Engineer: The target is ribosomal RNA large subunit methyltransferase H from Campylobacter fetus subsp. fetus. Its site combines helices, strands and loops, and faces a 70-residue minibinder.

Target sequence: MQILVHCIQKKDDDFDNIKEYIKMSSKWADIKDINKFNSQIAKAQSASKEQAHKAYDLAYEHCLNGYCIGLDEKGYHLDSVEFADLLKNSSQISFFIGGAYGLSPQFKTKMNRLISLSKMTLAHKIAKLMLFEQIFRGLCINANHPYHK

Starting binder: MLERIIEDVMRFLRERGIIDDDWEYIVANQDDDFVYLMAQNRRKYLKVKIDKRSGRFVVRDPNGRIVVTR

Modelled complex:
Amino acid sequence: MQILVHCIQKKDDDFDNIKEYIKMSSKWADIKDINKFNSQIAKAQSASKEQAHKAYDLAYEHCLNGYCIGLDEKGYHLDSVEFADLLKNSSQISFFIGGAYGLSPQFKTKMNRLISLSKMTLAHKIAKLMLFEQIFRGLCINANHPYHK
Amino acid sequence: MLERIIEDVMRFLRERGIIDDDWEYIVANQDDDFVYLMAQNRRKYLKVKIDKRSGRFVVRDPNGRIVVTR
């Protein structure tokens, strides 16, 4: 199966643990870490929420592949077992994390699911790291691998 | 108000057995005329489009097929 994780951020990620989760997951899934950031996004984020959302939508316009899952604070809260079940919906899954202003309303209407990883507000890089950890955990659950307790 | 219109639609879906008590909704989008909801539980989702003025709505399944309209 293939899992594509899209984030509106620079590729220079301070959390090298993402590469570790991708490697540990590789026996069950080909996971791609896809980062979208450029001067248009930077300018749009400085200008307004509405302009930021349009820039994110442009960056993601050709990324709607397979089963699409958007991360949103008001999305459905899944536990780790339910998240593992979510991974079974398709052989190709695409996750989407917005920029500083989140995913646009229009983009959210194109998702198959809108989920939340926590009731807490999380820093962007923490949410991304948590998503990769939960993907690895979910793959382990589905394979009966003794990582999830 | 908009909250009442949404809750009336959710109640209708619940009474018809289309959703049950473990389903939640999120307002994904709205414009001047419509509200766009995703109704979901731990495994399933439905997309709901509600006309804000009339309260008429369409519910579509993951394949885009109409489940109910009123």

Analyst: The binder's strands lie against target Tyr76, Thr109 and the stretch from Met111 to Leu114, while a binder loop reaches target Glu82 and Asp85. All structures and outcomes here are computed predictions, not measurements. Each trial is compared with the parent sequence, the best design so far.

Engineer: Do A28M and N29K strengthen, weaken or preserve binding?

Analyst: They weaken it greatly, by this prediction. Binder Ala28 rests against target Lys108 and Thr109, and binder Asn29 against target Pro105 and Thr109. With both lengthened, the binder cannot be placed reliably, so no new contacts explain the loss.

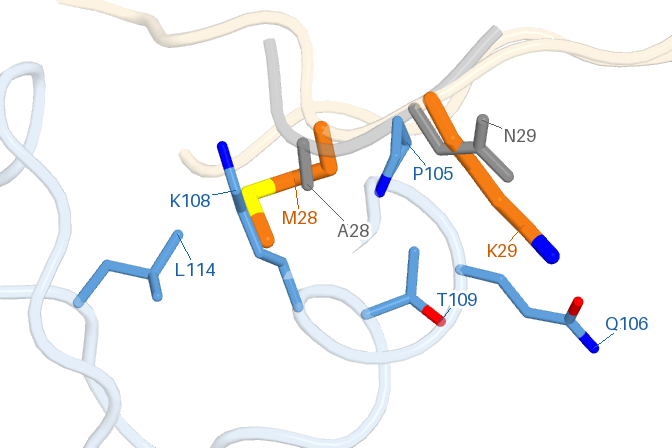
A28M and N29K near target Pro105, Lys108 and Thr109, with old side chains gray, new ones orange and target residues blue. The close-ups each come from a single predicted structure, whose polar contacts are dashed; the text follows the consensus of the predictions, so the two can differ.

Engineer: Does it bind better with D22V and Y45N?

Analyst: No, it is predicted to be far worse. Binder Asn45 hydrogen-bonds to the backbone of target Asn112 but lacks tyrosine's packing there, and binder Ala28 loses target Thr109. Binder position 22 only grazes target Tyr76 either way. Either change could be responsible.

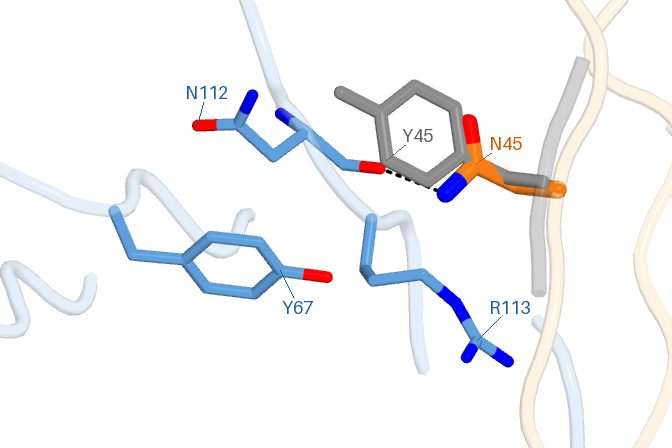
Y45N beside target Asn112 and Arg113.

Engineer: What happens to affinity with E24Q and I26V?

Analyst: Predicted affinity holds about steady. Binder Gln24 still leans on target Tyr76, and the shorter Val26 keeps target Lys74 and Leu114 while losing Asp72. Binder Arg42 gains salt bridges to target Glu82 and Asp85, but contacts elsewhere disappear.

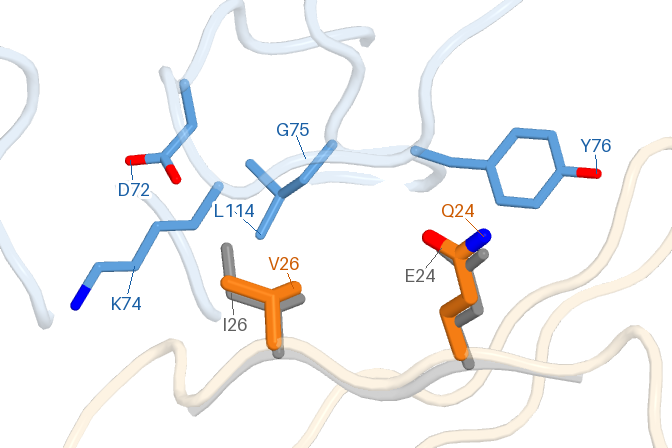
I26V and E24Q with target Asp72, Lys74, Tyr76 and Leu114.

Engineer: How does binding shift, if at all, with I26L and N29D?

Analyst: It shifts sharply downward in the prediction, leaving no dependable pose. Leucine moves the side chain's branch point near target Leu114, and aspartate adds charge near target Pro105. Either might fit poorly.

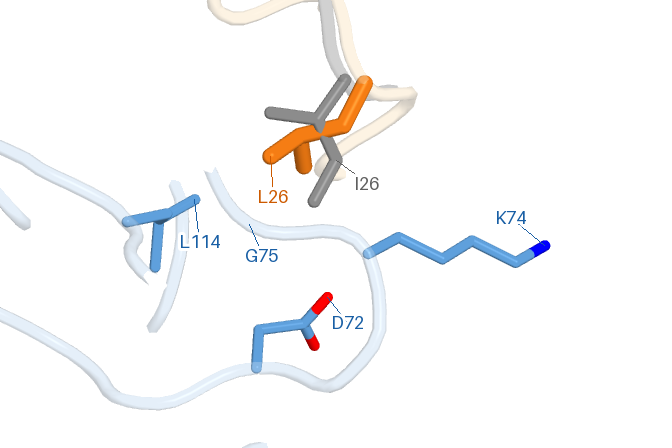
I26L with target Asp72, Lys74 and Leu114.

Engineer: Do N29D and M38F make a weaker binder?

Analyst: Yes, far weaker as modelled, with its placement uncertain. Binder Met38 lies along target Asn112, Arg113 and Leu114, where a rigid ring may not replace a flexible chain. However, N29D is also shared with the previous loss.

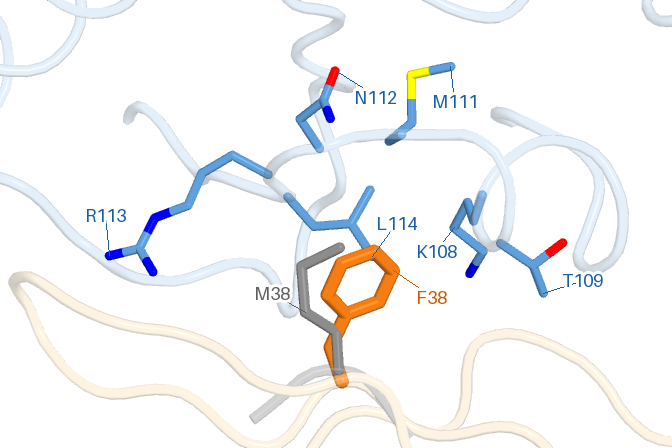
M38F with target Asn112, Arg113 and Leu114.

Engineer: How do D22I and I26V affect the bound state?

Analyst: It is predicted to be destabilised. Binder Val26 again loses target Asp72, while Ile22, like aspartate, only skims target Tyr76. Since I26V is tolerated alongside E24Q, suspicion falls on a hydrophobic residue in that binder loop.

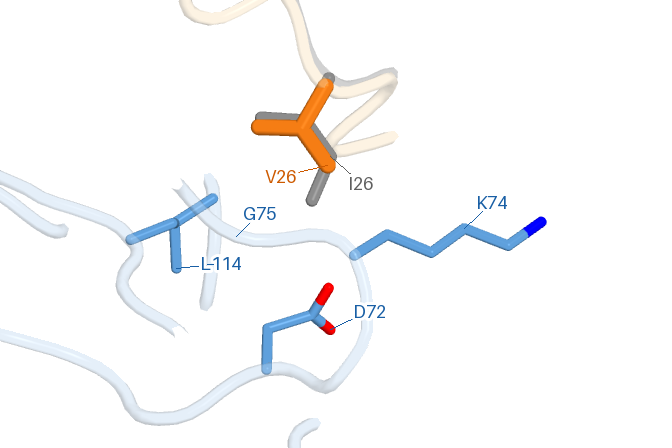
I26V with target Asp72, Lys74 and Leu114.

Engineer: What is your estimate for Q40M with K47Y?

Analyst: Predicted binding weakens greatly, and no trustworthy pose emerges. Binder Gln40 hydrogen-bonds to target Arg113 and the Leu114 backbone, and binder Lys47 to the backbone of target Thr109 and Met111. Methionine lacks the amide and tyrosine the flexible amine, so those bonds are plausibly lost.

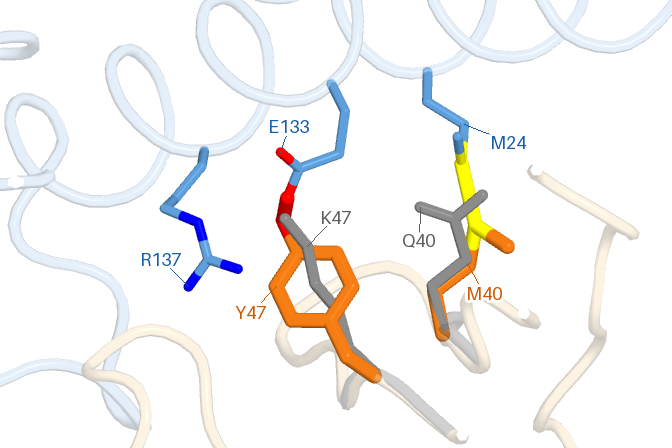
K47Y and Q40M, with the old binder laid onto the new pose, near target Met24, Glu133 and Arg137.

Engineer: Is binding better with I26V and R42A?

Analyst: Yes, better as computed, and this becomes the parent sequence. Binder Val26 keeps target Lys74 and Leu114. Binder Ala42 retains arginine's contacts with target Tyr76 and Glu82 and adds a backbone hydrogen bond to target Arg113. A small side chain may let the loop settle, though neither change is isolated.

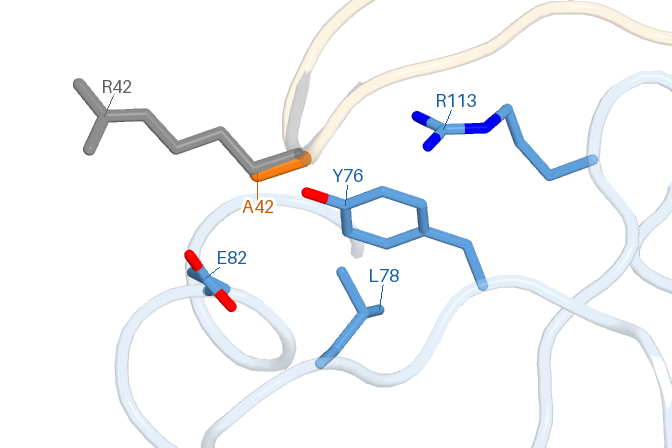
R42A with target Tyr76, Glu82 and Arg113.

Engineer: What do N41L and A42Y do to affinity?

Analyst: Predicted affinity falls steeply, with no reliable placement. Both binder positions normally hydrogen-bond through their backbone to target Arg113, a close approach that bulky replacements may obstruct.

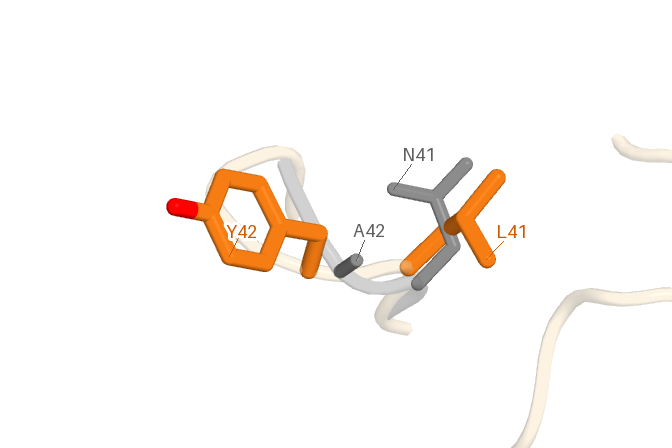
A42Y and N41L, with the old binder laid onto the new pose and no target residue close enough to draw.

Engineer: Does binding shift with A42P and Y45A?

Analyst: It hardly shifts in the prediction. Binder Pro42, lacking an amide hydrogen, loses the backbone bond to target Tyr76, while binder Asp22 gains one. Binder Ala45 scarcely reaches target Asn112 and Arg113, suggesting the tyrosine ring is dispensable.

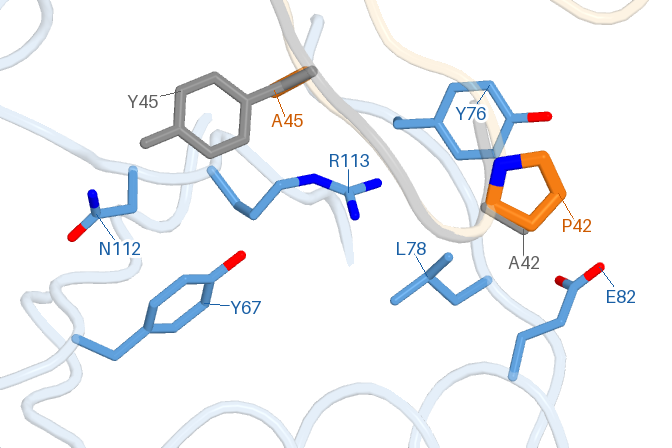
A42P and Y45A with target Tyr76, Glu82, Asn112 and Arg113.

Engineer: Do A28M and Q30E weaken the binder?

Analyst: No, it is predicted to be slightly stronger, and both carry forward. Binder Met28 keeps alanine's contacts with target Lys108 and Thr109 and extends to Leu114, although binder Met38 loses target Met111. Binder position 30 has no lasting contact, so added hydrophobic packing is the likelier explanation.

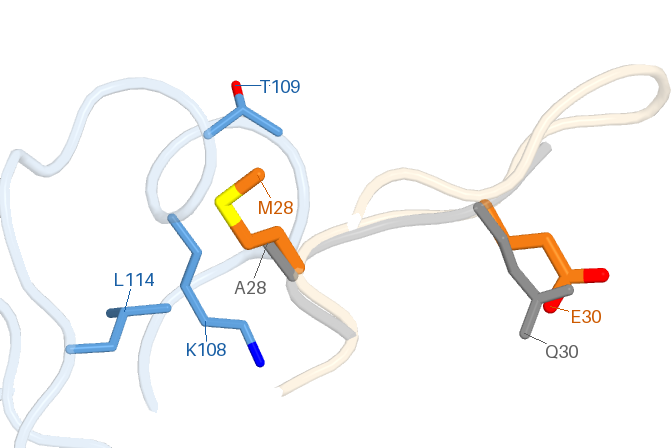
A28M and Q30E with target Lys108, Thr109 and Leu114.

Engineer: How would you characterise the bound state with E24R and K44E?

Analyst: Essentially unaltered, as modelled. Despite the charge reversals, binder position 24 still rests on target Tyr76, and position 44 still only brushes target Arg113. Binder Ala42 loses its packing against target Tyr76.

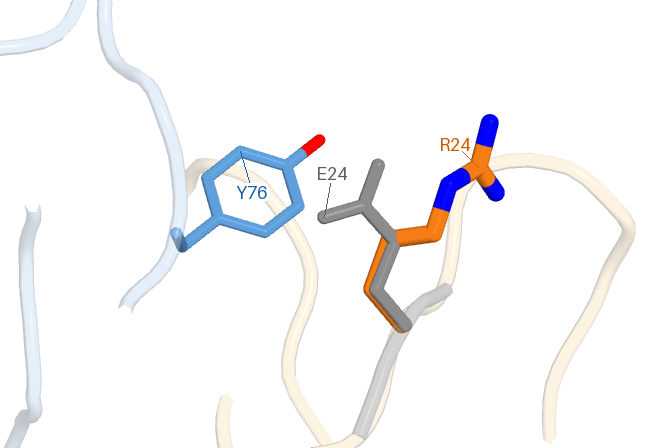
E24R beside target Tyr76.

Engineer: Do V26Q, M28A, A42P and D61N strengthen, weaken or preserve binding?

Analyst: They weaken it, by this prediction. Binder Gln26 adds a hydrogen bond to target Asp72, Pro42 keeps alanine's packing, and position 61 stays clear. Binder Ala28 largely withdraws from target Lys108, Thr109 and Leu114, a plausible but unproven cause.

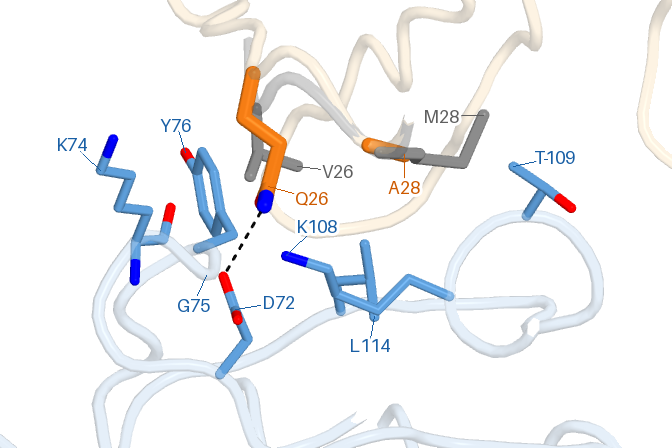
V26Q and M28A with target Asp72, Lys74, Lys108, Thr109 and Leu114.

Engineer: Does it bind better with V26T and A42R?

Analyst: No, far worse as computed, even though binder Arg42 forms salt bridges with target Glu82 and Asp85. Binder Thr26 hydrogen-bonds to the backbone of target Lys74 but loses Leu114. The polar gains may not repay lost hydrophobic contact or a bulkier loop.

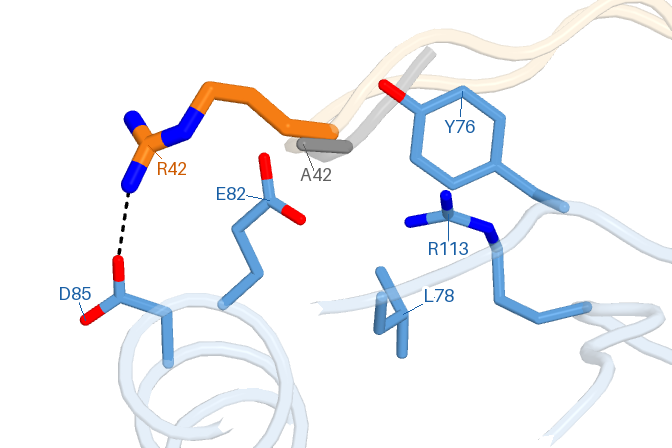
A42R with target Tyr76, Glu82 and Asp85.

Engineer: What happens to affinity with M28F and A42Q?

Analyst: Expected affinity falls a long way, and the pose becomes uncertain. Phenylalanine may be too rigid for methionine's place beside target Leu114, or glutamine too large beside target Tyr76 and Glu82.

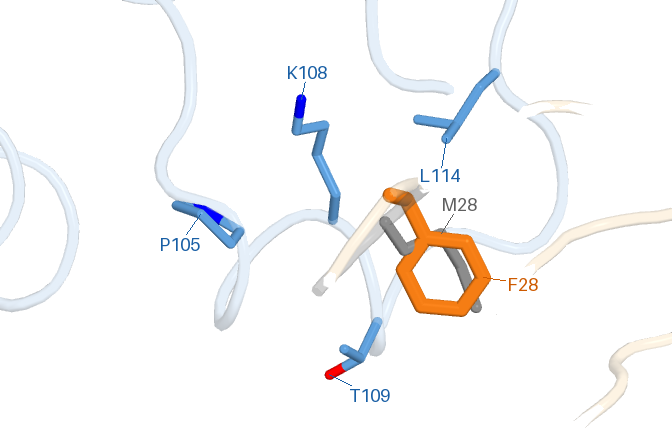
M28F with target Lys108, Thr109 and Leu114.

Engineer: How does binding shift with M38F and R43K?

Analyst: Far downward in the prediction, without a credible pose. Binder Met38 and Arg43 both normally engage target Arg113, the latter through its backbone. M38F again accompanies a large loss, which suggests a poor fit without clearing R43K.

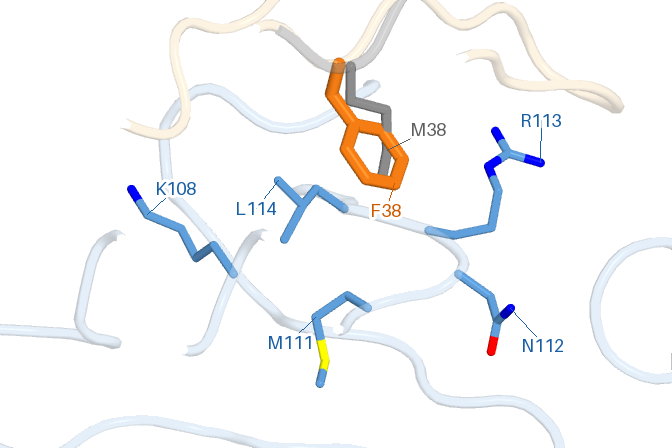
M38F with target Met111, Asn112, Arg113 and Leu114.

Engineer: Do D22K and T69S make a weaker binder?

Analyst: No, predicted binding is about unchanged. Binder Lys22 only grazes target Tyr76, and binder position 69 stays off the interface. New contacts, including a hydrogen bond from binder Asn29 to target Gln106, bring no evident benefit.

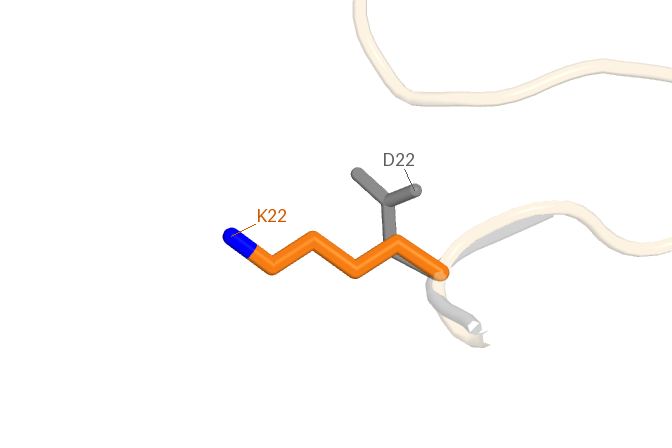
D22K, with no target residue close enough to draw.

Engineer: What is the impact of D22K and N29K on the bound state?

Analyst: It is slightly stabilised, as modelled, and both join the parent sequence. Binder Lys29 keeps target Pro105 and Thr109 and adds a hydrogen bond to Gln106. Binder Lys22 stays marginal, while the Ala42 backbone bonds to target Tyr76. The previous trial points to N29K, although similar bonds bring no gain there. Binder Met28 and Lys29, so costly together in the starting design, now coexist, so context appears to matter.

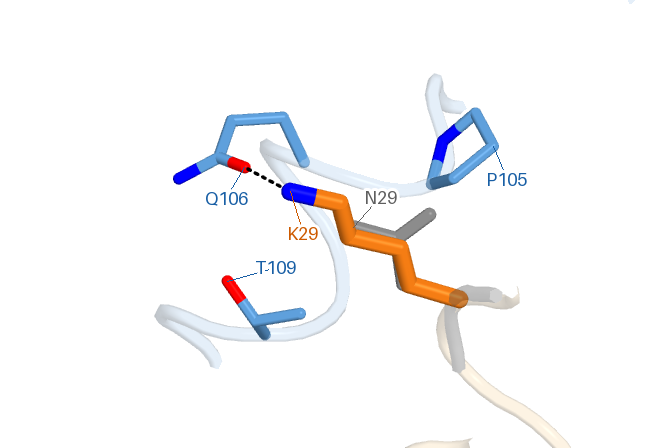
N29K with target Pro105, Gln106 and Thr109.

Engineer: What is your estimate for D8E, E24R, N41D and Y45A?

Analyst: Predicted binding strengthens slightly, and all are kept. Binder Glu8 is off the interface, Arg24 still meets target Tyr76, and Ala45 gives up most contact with target Asn112 and Arg113. Binder Asp41 retains the backbone bond to target Arg113 and might complement its charge, but the contacts don't explain the gain.

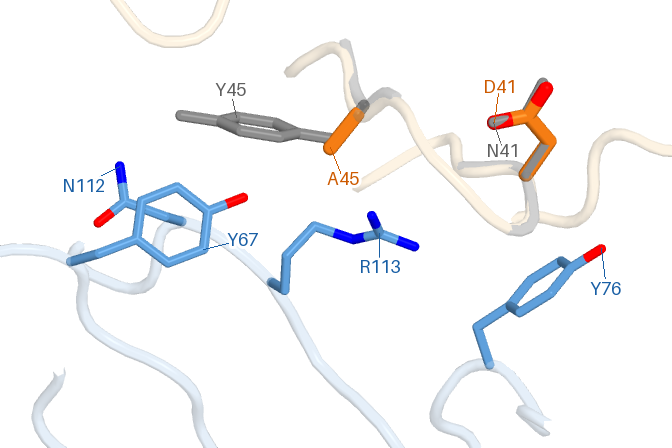
Y45A and N41D with target Tyr76, Asn112 and Arg113.

Engineer: Which design is best overall?

Analyst: That latest one, with a confidently modelled interface and far better predicted binding than the start. It carries D8E, D22K, E24R, I26V, A28M, N29K, Q30E, N41D, R42A and Y45A.

Final binder: MLERIIEEVMRFLRERGIIDDKWRYVVMKEDDDFVYLMAQDARKALKVKIDKRSGRFVVRDPNGRIVVTR

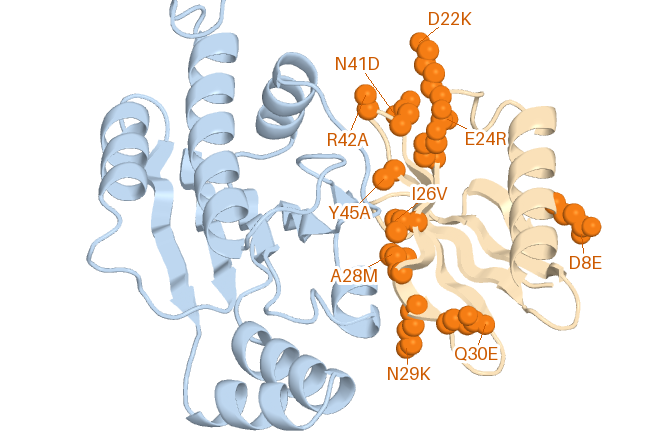
The whole final complex, target pale blue and binder pale orange, with side chains that differ from the start as orange spheres.

Engineer: What does this target want from a binder?

Analyst: The predictions favor nonaromatic hydrophobic side chains around target Leu114: compact valine at binder position 26 and flexible methionines at 28 and 38. They favor keeping binder Gln40 and Lys47 for hydrogen bonds to the target backbone, and Arg43 for its salt bridge to target Asp85. Binder position 42 does best small, with the loop's backbone engaging target Tyr76 and Arg113, and in that setting binder Lys29 can reach target Gln106. Binder position 24 accepts either charge, and 45 tolerates alanine.

The predictions disfavor aromatic rings at binder positions 28, 38, 42 and 47, leucine or polar residues at 26, aspartate at 29, and branched hydrophobic residues at 22. Because every trial combines changes, each of these preferences remains an inference.